# Exploring a minibinder against a cyanobacterial KilA-N domain protein

A tyrosine lies midway along a helical surface of the target, among leucines and valines and with charged residues at the margins. The target is a KilA N-terminal/APSES-type HTH DNA-binding domain-containing protein from Cyanobacteriota.

Target sequence: MDLDIPLHLILAAMSDEGGMFKKTSAADFCARWTLDKKGVAIDQRGYREASKALLSELTGYQTTSTNIWLSDRERTPELVEKYLTLVDLVWMAEKLKEKAVDDSAKDM

Starting minibinder, 85 residues: QEESELLREFRFLILKGLAAVQIKMTFGDDPPPDIARKYRRAERSRNLRALLEVMEEVQERYPHHPPPGFLEIAKKVLSLLEEEQ

Predicted complex (target, then binder):
Amino acid sequence: MDLDIPLHLILAAMSDEGGMFKKTSAADFCARWTLDKKGVAIDQRGYREASKALLSELTGYQTTSTNIWLSDRERTPELVEKYLTLVDLVWMAEKLKEKAVDDSAKDM
Amino acid sequence: QEESELLREFRFLILKGLAAVQIKMTFGDDPPPDIARKYRRAERSRNLRALLEVMEEVQERYPHHPPPGFLEIAKKVLSLLEEEQ
């Protein structure tokens, strides 16, 4: 159920050229992933620096650029947002698959 | 069966997107013709392995652009189906 619903939304968003709701900003991307990937929650000291580093590792851009993206979506290259959206989709699918496996093990 | 087809389509769309992003980040609007041709052929045939091979070729021939994280994500896409052989 959970796995099917997100995948259907992902496929619909990718087949719909106007899928604005599925194209992520850098700030939204980091809100979903910085804690999981860097261990720093949004309300912890160092969250912005961890987020800049995460984006830099993924995109190859320097932290001066990733800092701008976190504050100013309009100065964020569309290609970067497309890439982050693809990564977001892969990581969400991976998490949902892991959760489905865990739920099946609980039925034992 | 329906879930398997959706996951296969998800993998294709994501891997196609990743390869396209890699090519665009590496070459802008001027990819080498052989790479562009291989990408289009893989896209038309919906061949996941061929898409990954294009990405591997780009990384191998142009290792300073962009970081190798593209291949890591692409390989993760392939592993999502759990190809238990």

That tyrosine is target Y83, and the binder approaches it with helices 1 and 4. All structures and binding effects described here come from computer prediction, not laboratory measurement. Each variant makes replacements in the parent sequence, meaning the best binder so far, and these carry forward only if predicted binding improves.

## G17N and I73D

What happens when asparagine enters helix 1 and aspartate enters helix 4?

Prediction: The variant underperforms in silico. Binder I73 rests against target V87, V90 and W91, whereas D73 trades that patch for a hydrogen bond to target Y83. Binder N17 reaches further than glycine, meeting target F21, K82 and L86 and hydrogen bonding to K82. The lost hydrophobic packing probably outweighs these gains.

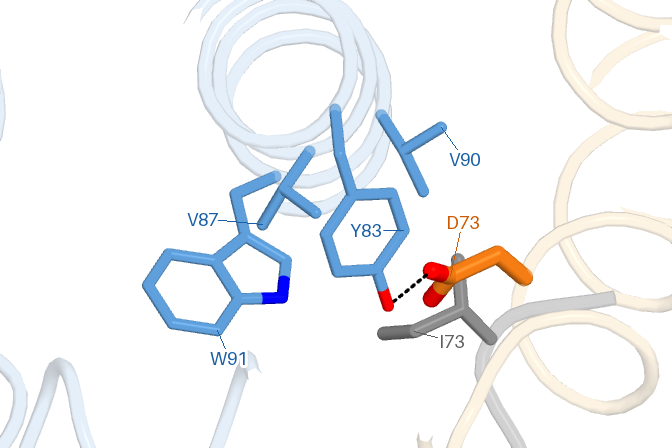
I73D beside target Y83, V87, V90 and W91, with the old side chain gray, the new one orange and target residues blue. Dashes in these pictures mark polar contacts in a single prediction; the text goes by what most predictions agree on, which may be fewer bonds.

## E3G and K24Q

Does removing two charges from helix 1 matter?

Prediction: Predicted binding is essentially unchanged. Glycine removes an acid near target D4 but offers no steady contact of its own. Glutamine leans on target L79 as lysine does, suggesting that this contact needs no charge.

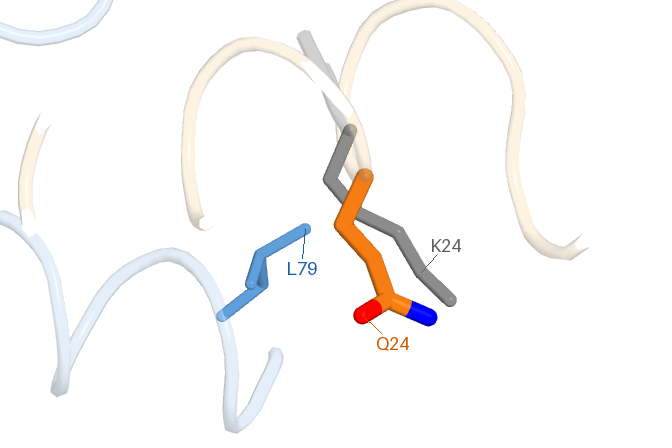
K24Q beside target L79.

## V21I and K24A

What if helix 1 grows at position 21 and shrinks at 24?

Prediction: The predicted effect is negative. Isoleucine keeps valine's contacts with target L79, K82 and Y83 and adds L86, while alanine still reaches L79. The binder shifts, however, so the extra bulk may fit poorly, although the shortened residue 24 could also contribute.

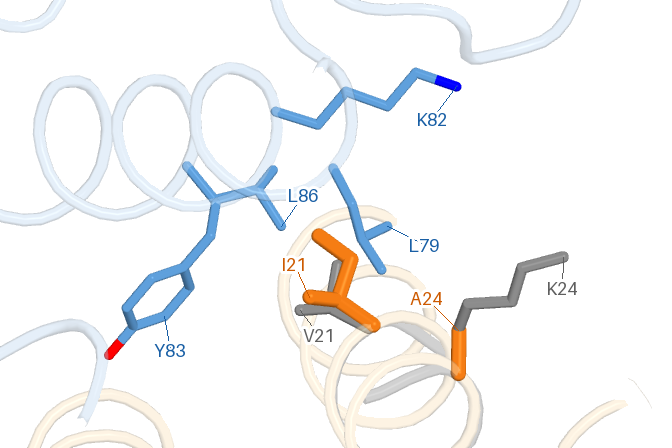
V21I and K24A with target L79, K82, Y83 and L86.

## P63G and V77A

How does the binder respond to a glycine in a loop and a smaller side chain in helix 4?

Prediction: It performs about as well as the parent sequence in silico. Position 63 has no steady target contact either way. Alanine loosens the contact with target V90, but binder I14 now meets that valine, perhaps compensating.

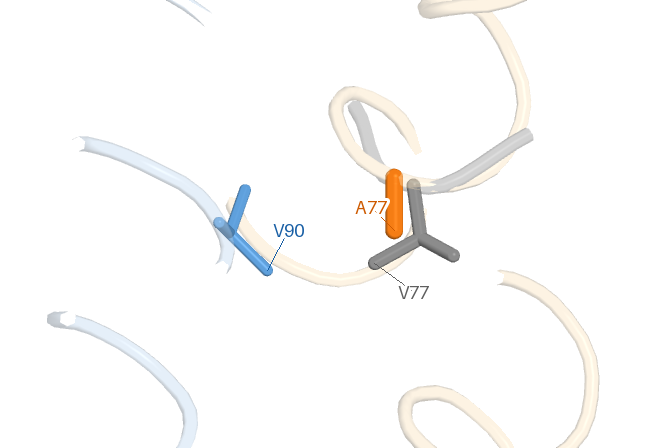
V77A beside target V90.

## L80I and E82D

What do conservative replacements at the end of helix 4 and in the following loop do?

Prediction: The predicted effect is neutral. Isoleucine gives up leucine's backbone hydrogen bond to target K97 but lies against A93, E94 and K97, plausibly an even exchange. Shortening binder E82 costs only a glancing contact with target K97.

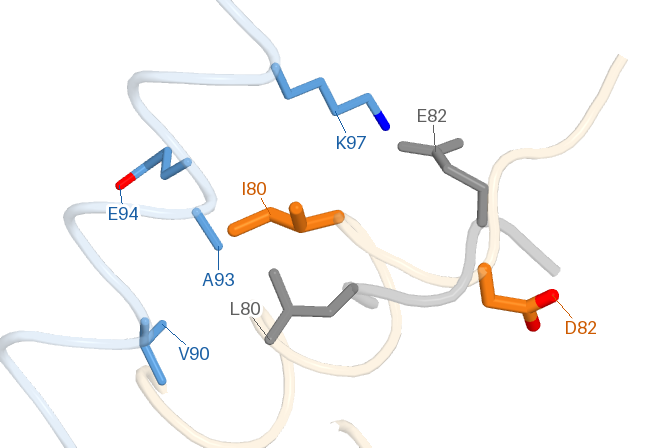
L80I and E82D with target V90, A93, E94 and K97.

## F70Y and L80Q

What follows from making helix 4 more polar?

Prediction: Predicted binding is reduced. Binder Y70 keeps phenylalanine's contact with target Y83 and adds a backbone hydrogen bond to it. Binder Q80 only grazes target E94 and loses the bond to K97. The binder also moves, parting its I73 from target W91, so looser packing may be the cause.

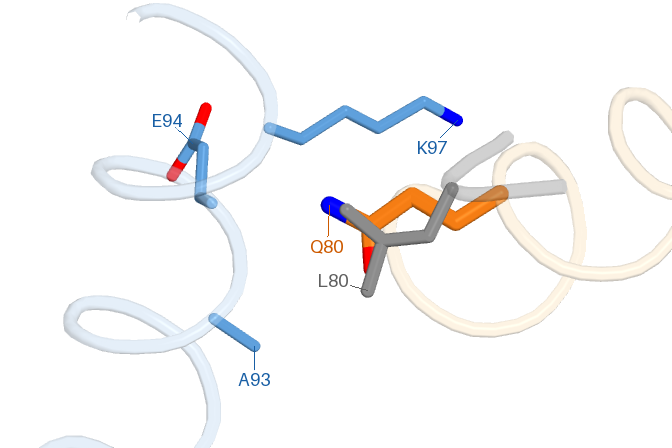
L80Q with target A93, E94 and K97.

## L18N and I73A

How does asparagine in helix 1 combine with alanine in helix 4?

Prediction: The predicted effect is strongly negative, and no reliable bound arrangement emerges. In the parent sequence, L18 covers target Y83 and L86, and I73 covers target V87, V90 and W91. A polar amide and a lone methyl group presumably cannot cover this greasy surface, though their separate costs are unknown.

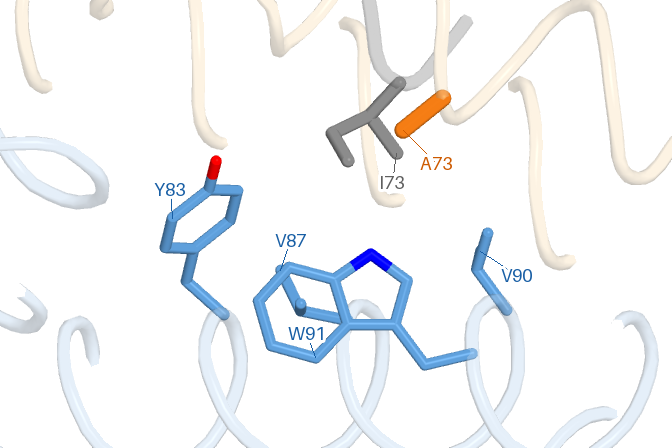
I73A with target Y83, V87, V90 and W91.

## L6A and K24E

What comes of trimming a leucine and reversing a charge in helix 1?

Prediction: Predicted binding stays about level. Neither leucine nor alanine at position 6 holds a steady contact here. Glutamate still lies against target L79, probably using the methylene groups it shares with lysine.

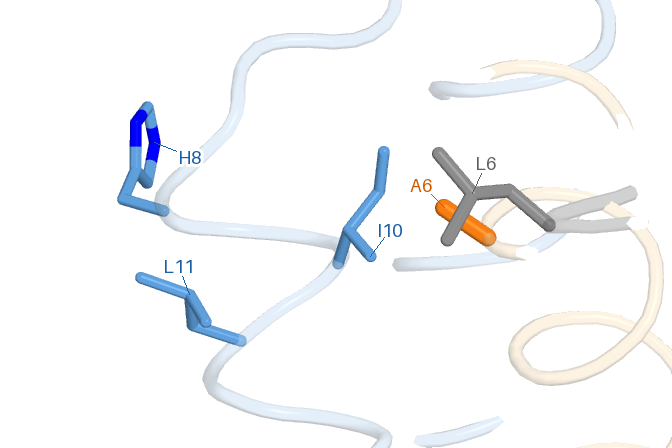
L6A with target H8, I10 and L11.

## F10L and L18M

Does the identity of these hydrophobic helix 1 residues matter?

Prediction: This pair underperforms the parent sequence in silico. Binder F10 spans target I10, L89 and A93, but leucine merely brushes I10. Methionine keeps target L86 and loses Y83, and helix 4 sheds contacts too. Size and shape therefore seem to matter as well as hydrophobicity.

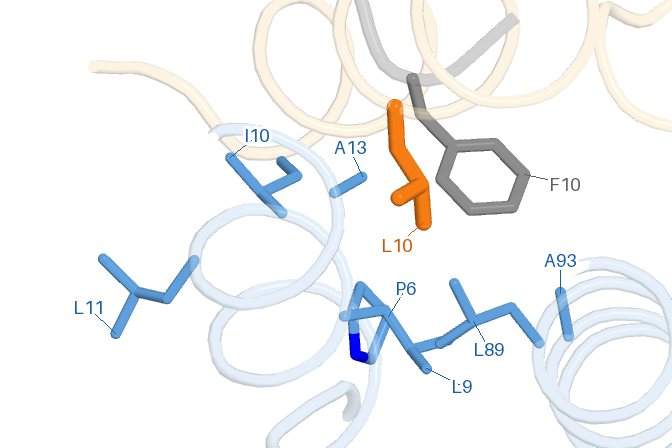
F10L amid target L9, I10, A13, L89 and A93.

## E3K and L81E

What happens with a lysine early in helix 1 and a glutamate in the tail loop?

Prediction: Predicted binding is improved, and both replacements join the parent sequence. Binder E3 sits near the like charge of target D4, whereas K3 lightly meets target D2 and L3. Position 81 skims target K97 before and after. Elsewhere, binder P68 gains contact with target T59, and binder G69 forms a backbone hydrogen bond with target L58. A positive charge plausibly suits the target's acidic N-terminus, but neither replacement is tested alone.

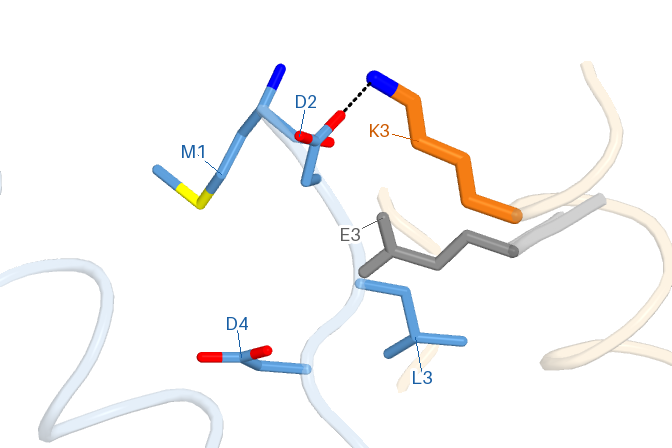
E3K beside target M1, D2, L3 and D4.

## P68M and G69V

How do larger side chains fare at the start of helix 4?

Prediction: They have a negative predicted effect. Methionine loses proline's contact with target T59. Valine touches target L58 but lacks glycine's backbone hydrogen bond to it. A branched side chain may be awkward where the chains pass so closely.

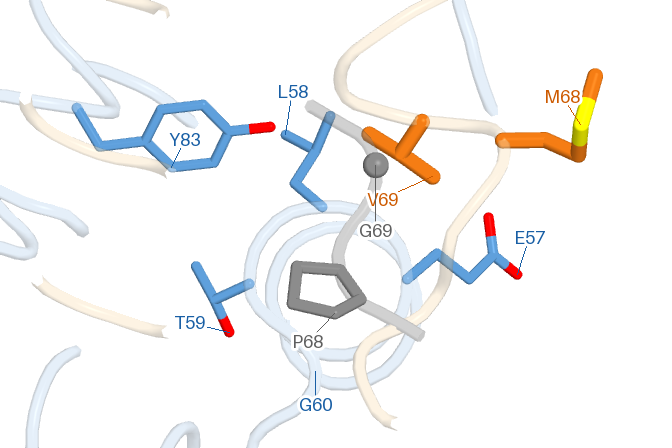
G69V and P68M with target E57, L58, T59, G60 and Y83.

## K16R and V21F

What do arginine and phenylalanine bring to helix 1?

Prediction: Predicted binding is greatly reduced. Phenylalanine retains target L79 and Y83 but loses K82, and nearby binder M25 separates from target V80. Arginine makes only a faint contact with target D16, where lysine has no steady partner. Crowding at position 21 is the likelier cause, consistent with the V21I variant.

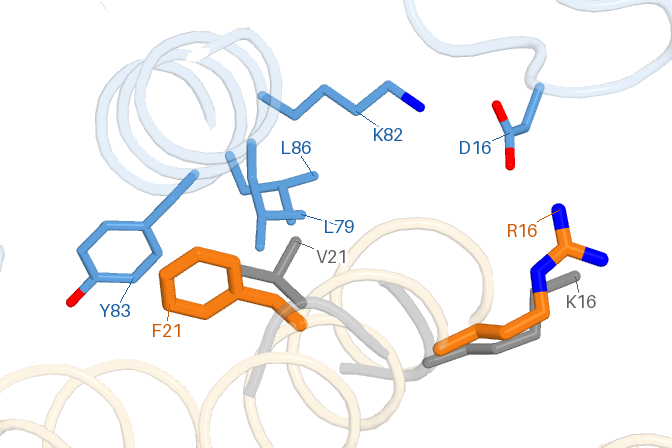
V21F and K16R with target D16, L79, K82, Y83 and L86.

## P68S and L80F

What if helix 4 begins with serine and ends with phenylalanine?

Prediction: There is no clear change in predicted binding. Serine loses target T59, and the backbone bond between binder G69 and target L58 disappears. Phenylalanine keeps target A93 and E94 and adds V90 while losing the bond to K97. The added nonpolar contact may offset the losses.

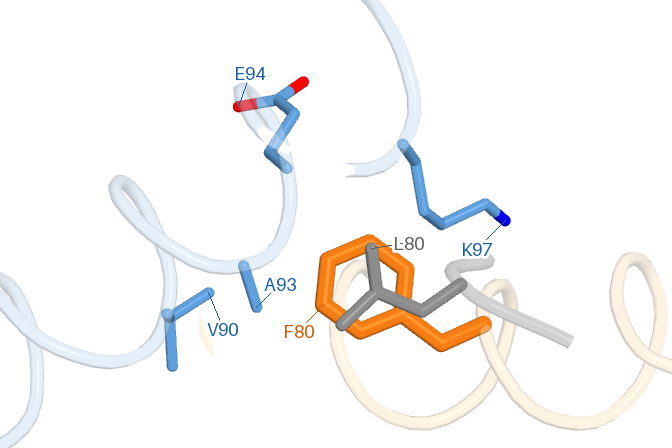
L80F with target V90, A93, E94 and K97.

## G69A and S79A

What is the effect of two alanines in helix 4?

Prediction: The variant outperforms the parent sequence in silico and takes its place. Binder A69 nestles against target L58 in place of glycine's hydrogen bond. Binder A79 makes a backbone hydrogen bond to target K97, which serine hardly reaches. Alanine also favors helices, so either replacement might help by steadying helix 4.

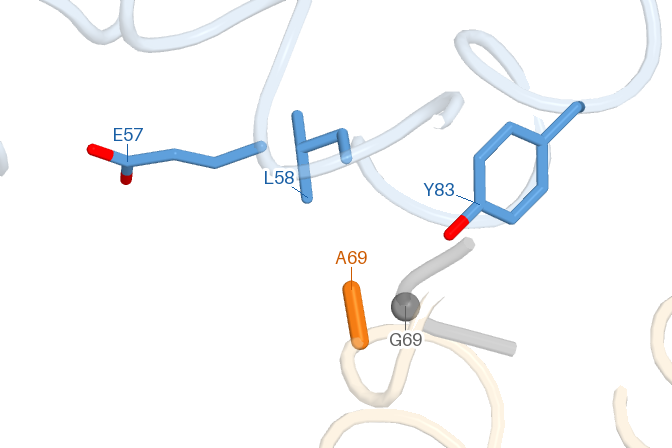
G69A with target E57, L58 and Y83.

## S4R and F70L

How do arginine in helix 1 and leucine in helix 4 affect the interface?

Prediction: The predicted effect is roughly neutral. Position 4 stays free of steady contacts. Leucine preserves phenylalanine's contact with target Y83 and adds a backbone hydrogen bond, so the ring appears dispensable. The binder shifts, losing contacts with target I5 and I10 while gaining others with V90 and K97.

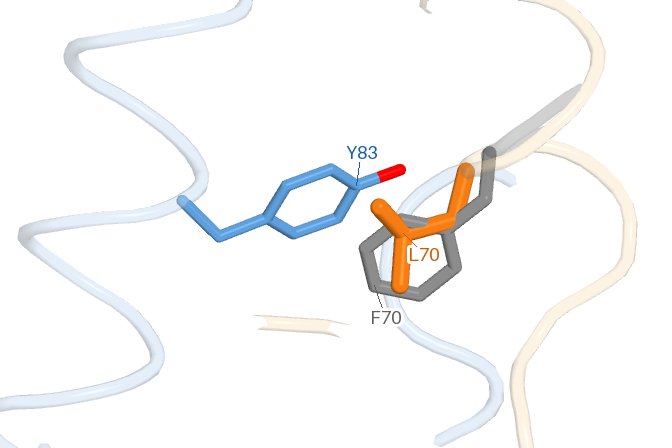
F70L beside target Y83.

## K24W and A69Y

What happens when helices 1 and 4 each receive an aromatic residue?

Prediction: Predicted binding falls sharply, and the binder cannot be placed with confidence. In the parent sequence, K24 meets target L79 and A69 sits against target L58. Tyrosine may overfill the space that alanine occupies, echoing the G69V variant, but tryptophan could share the blame.

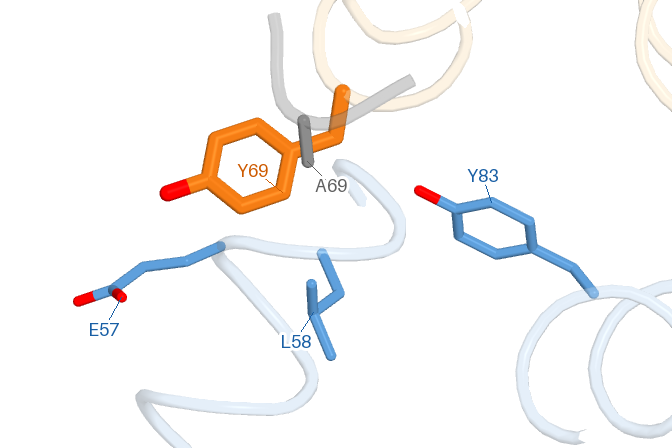
A69Y with target E57, L58 and Y83.

## K76E and L80I

How does a charge reversal in helix 4 combine with isoleucine one turn away?

Prediction: Together they reduce predicted binding. Binder K76 forms a salt bridge with target E94, whereas glutamate puts like charges together, despite hydrogen bonding to target W91. Binder I80 exchanges contact with target A93 for a backbone bond to K97. Since L80I also appears in a neutral variant, the charge reversal is the more probable cause.

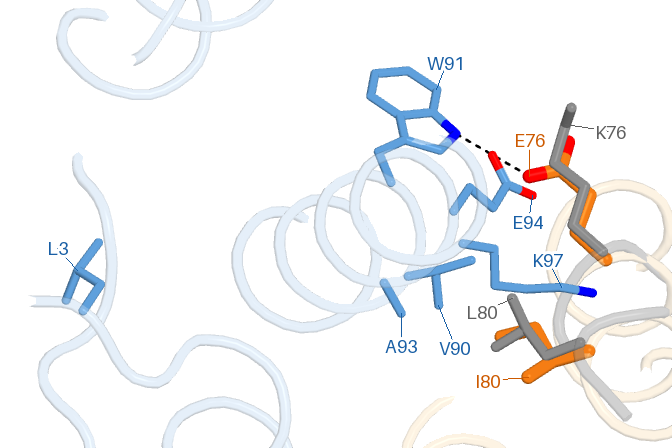
K76E and L80I with target W91, A93, E94 and K97.

## I14Y and K16R

What do tyrosine and arginine do in the middle of helix 1?

Prediction: The variant underperforms by a wide margin in silico, leaving no trustworthy model of the complex. In the parent sequence, I14 fits against target A13 and L89, and binder K16 pairs with target E17. Tyrosine may be too large for that space. Arginine preserves the charge, yet both variants containing it fare very poorly, so it cannot be cleared.

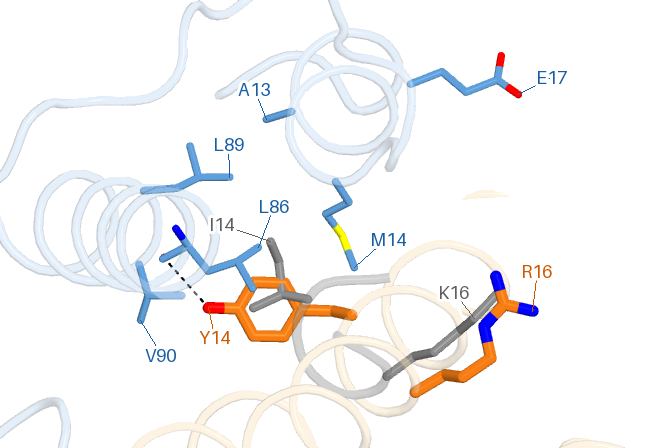
I14Y and K16R with target A13, M14, E17, L86, L89 and V90.

## I14V and F70L

What if both interface helices take a smaller hydrophobic residue?

Prediction: Predicted binding is about the same. Valine keeps target L89 while losing A13, and leucine again stands in for phenylalanine against target Y83. Both positions seem to tolerate modest trimming that preserves their nonpolar character.

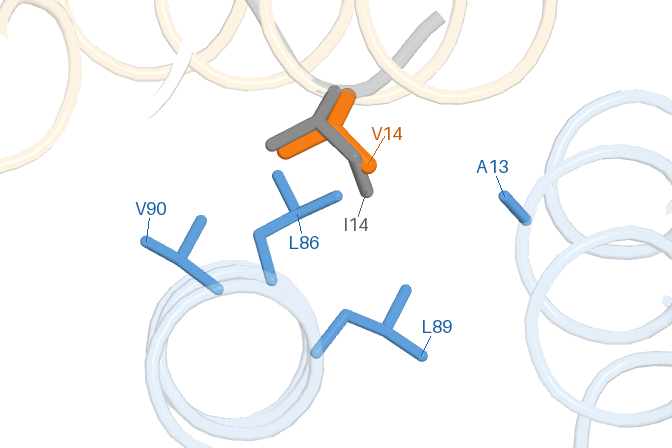
I14V with target A13, L86, L89 and V90.

## The resulting design: E3K, G69A, S79A and L81E

The best design carries these four replacements. It far outperforms the starting binder in silico, and its interface is predicted with confidence.

Final sequence: QEKSELLREFRFLILKGLAAVQIKMTFGDDPPPDIARKYRRAERSRNLRALLEVMEEVQERYPHHPPPAFLEIAKKVLALEEEEQ

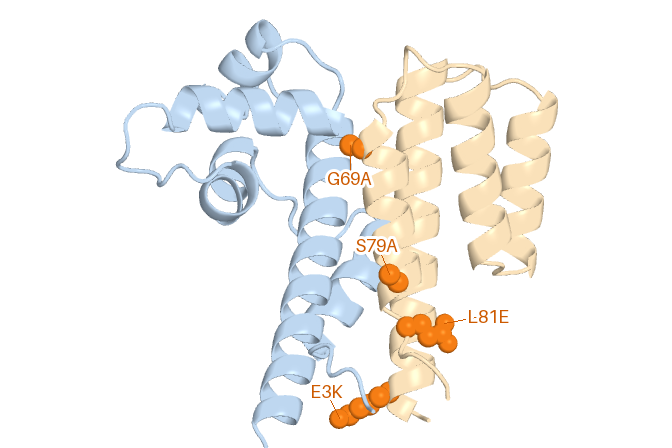
The whole final complex, with the target pale blue, the binder pale orange and side chains that differ from the start as orange spheres.

## What does this target want from a binder?

The predictions favor a closely fitted hydrophobic face across two helices, although paired replacements make each position's role an inference. On helix 1, binder F10 bridges the target's N-terminal region and its L89 and A93, with binder I14 alongside. Binder L18, V21 and M25 gather around target Y83. On helix 4, binder I73 covers target V87, V90 and W91. Some nonpolar alternatives appear acceptable: valine at 14, leucine at 70, alanine at 77, and isoleucine or phenylalanine at 80.

Around this core, the predictions favor binder lysines at 3, 16 and 76, facing target D4, E17 and E94 respectively, and alanines at 69 and 79. Charge at binder position 24 seems unimportant.

The computed results argue against small or polar residues at binder positions 18 and 73, losing the ring at 10, extra bulk at 14 or 21, side chains larger than alanine at 69, and an acid opposite target E94.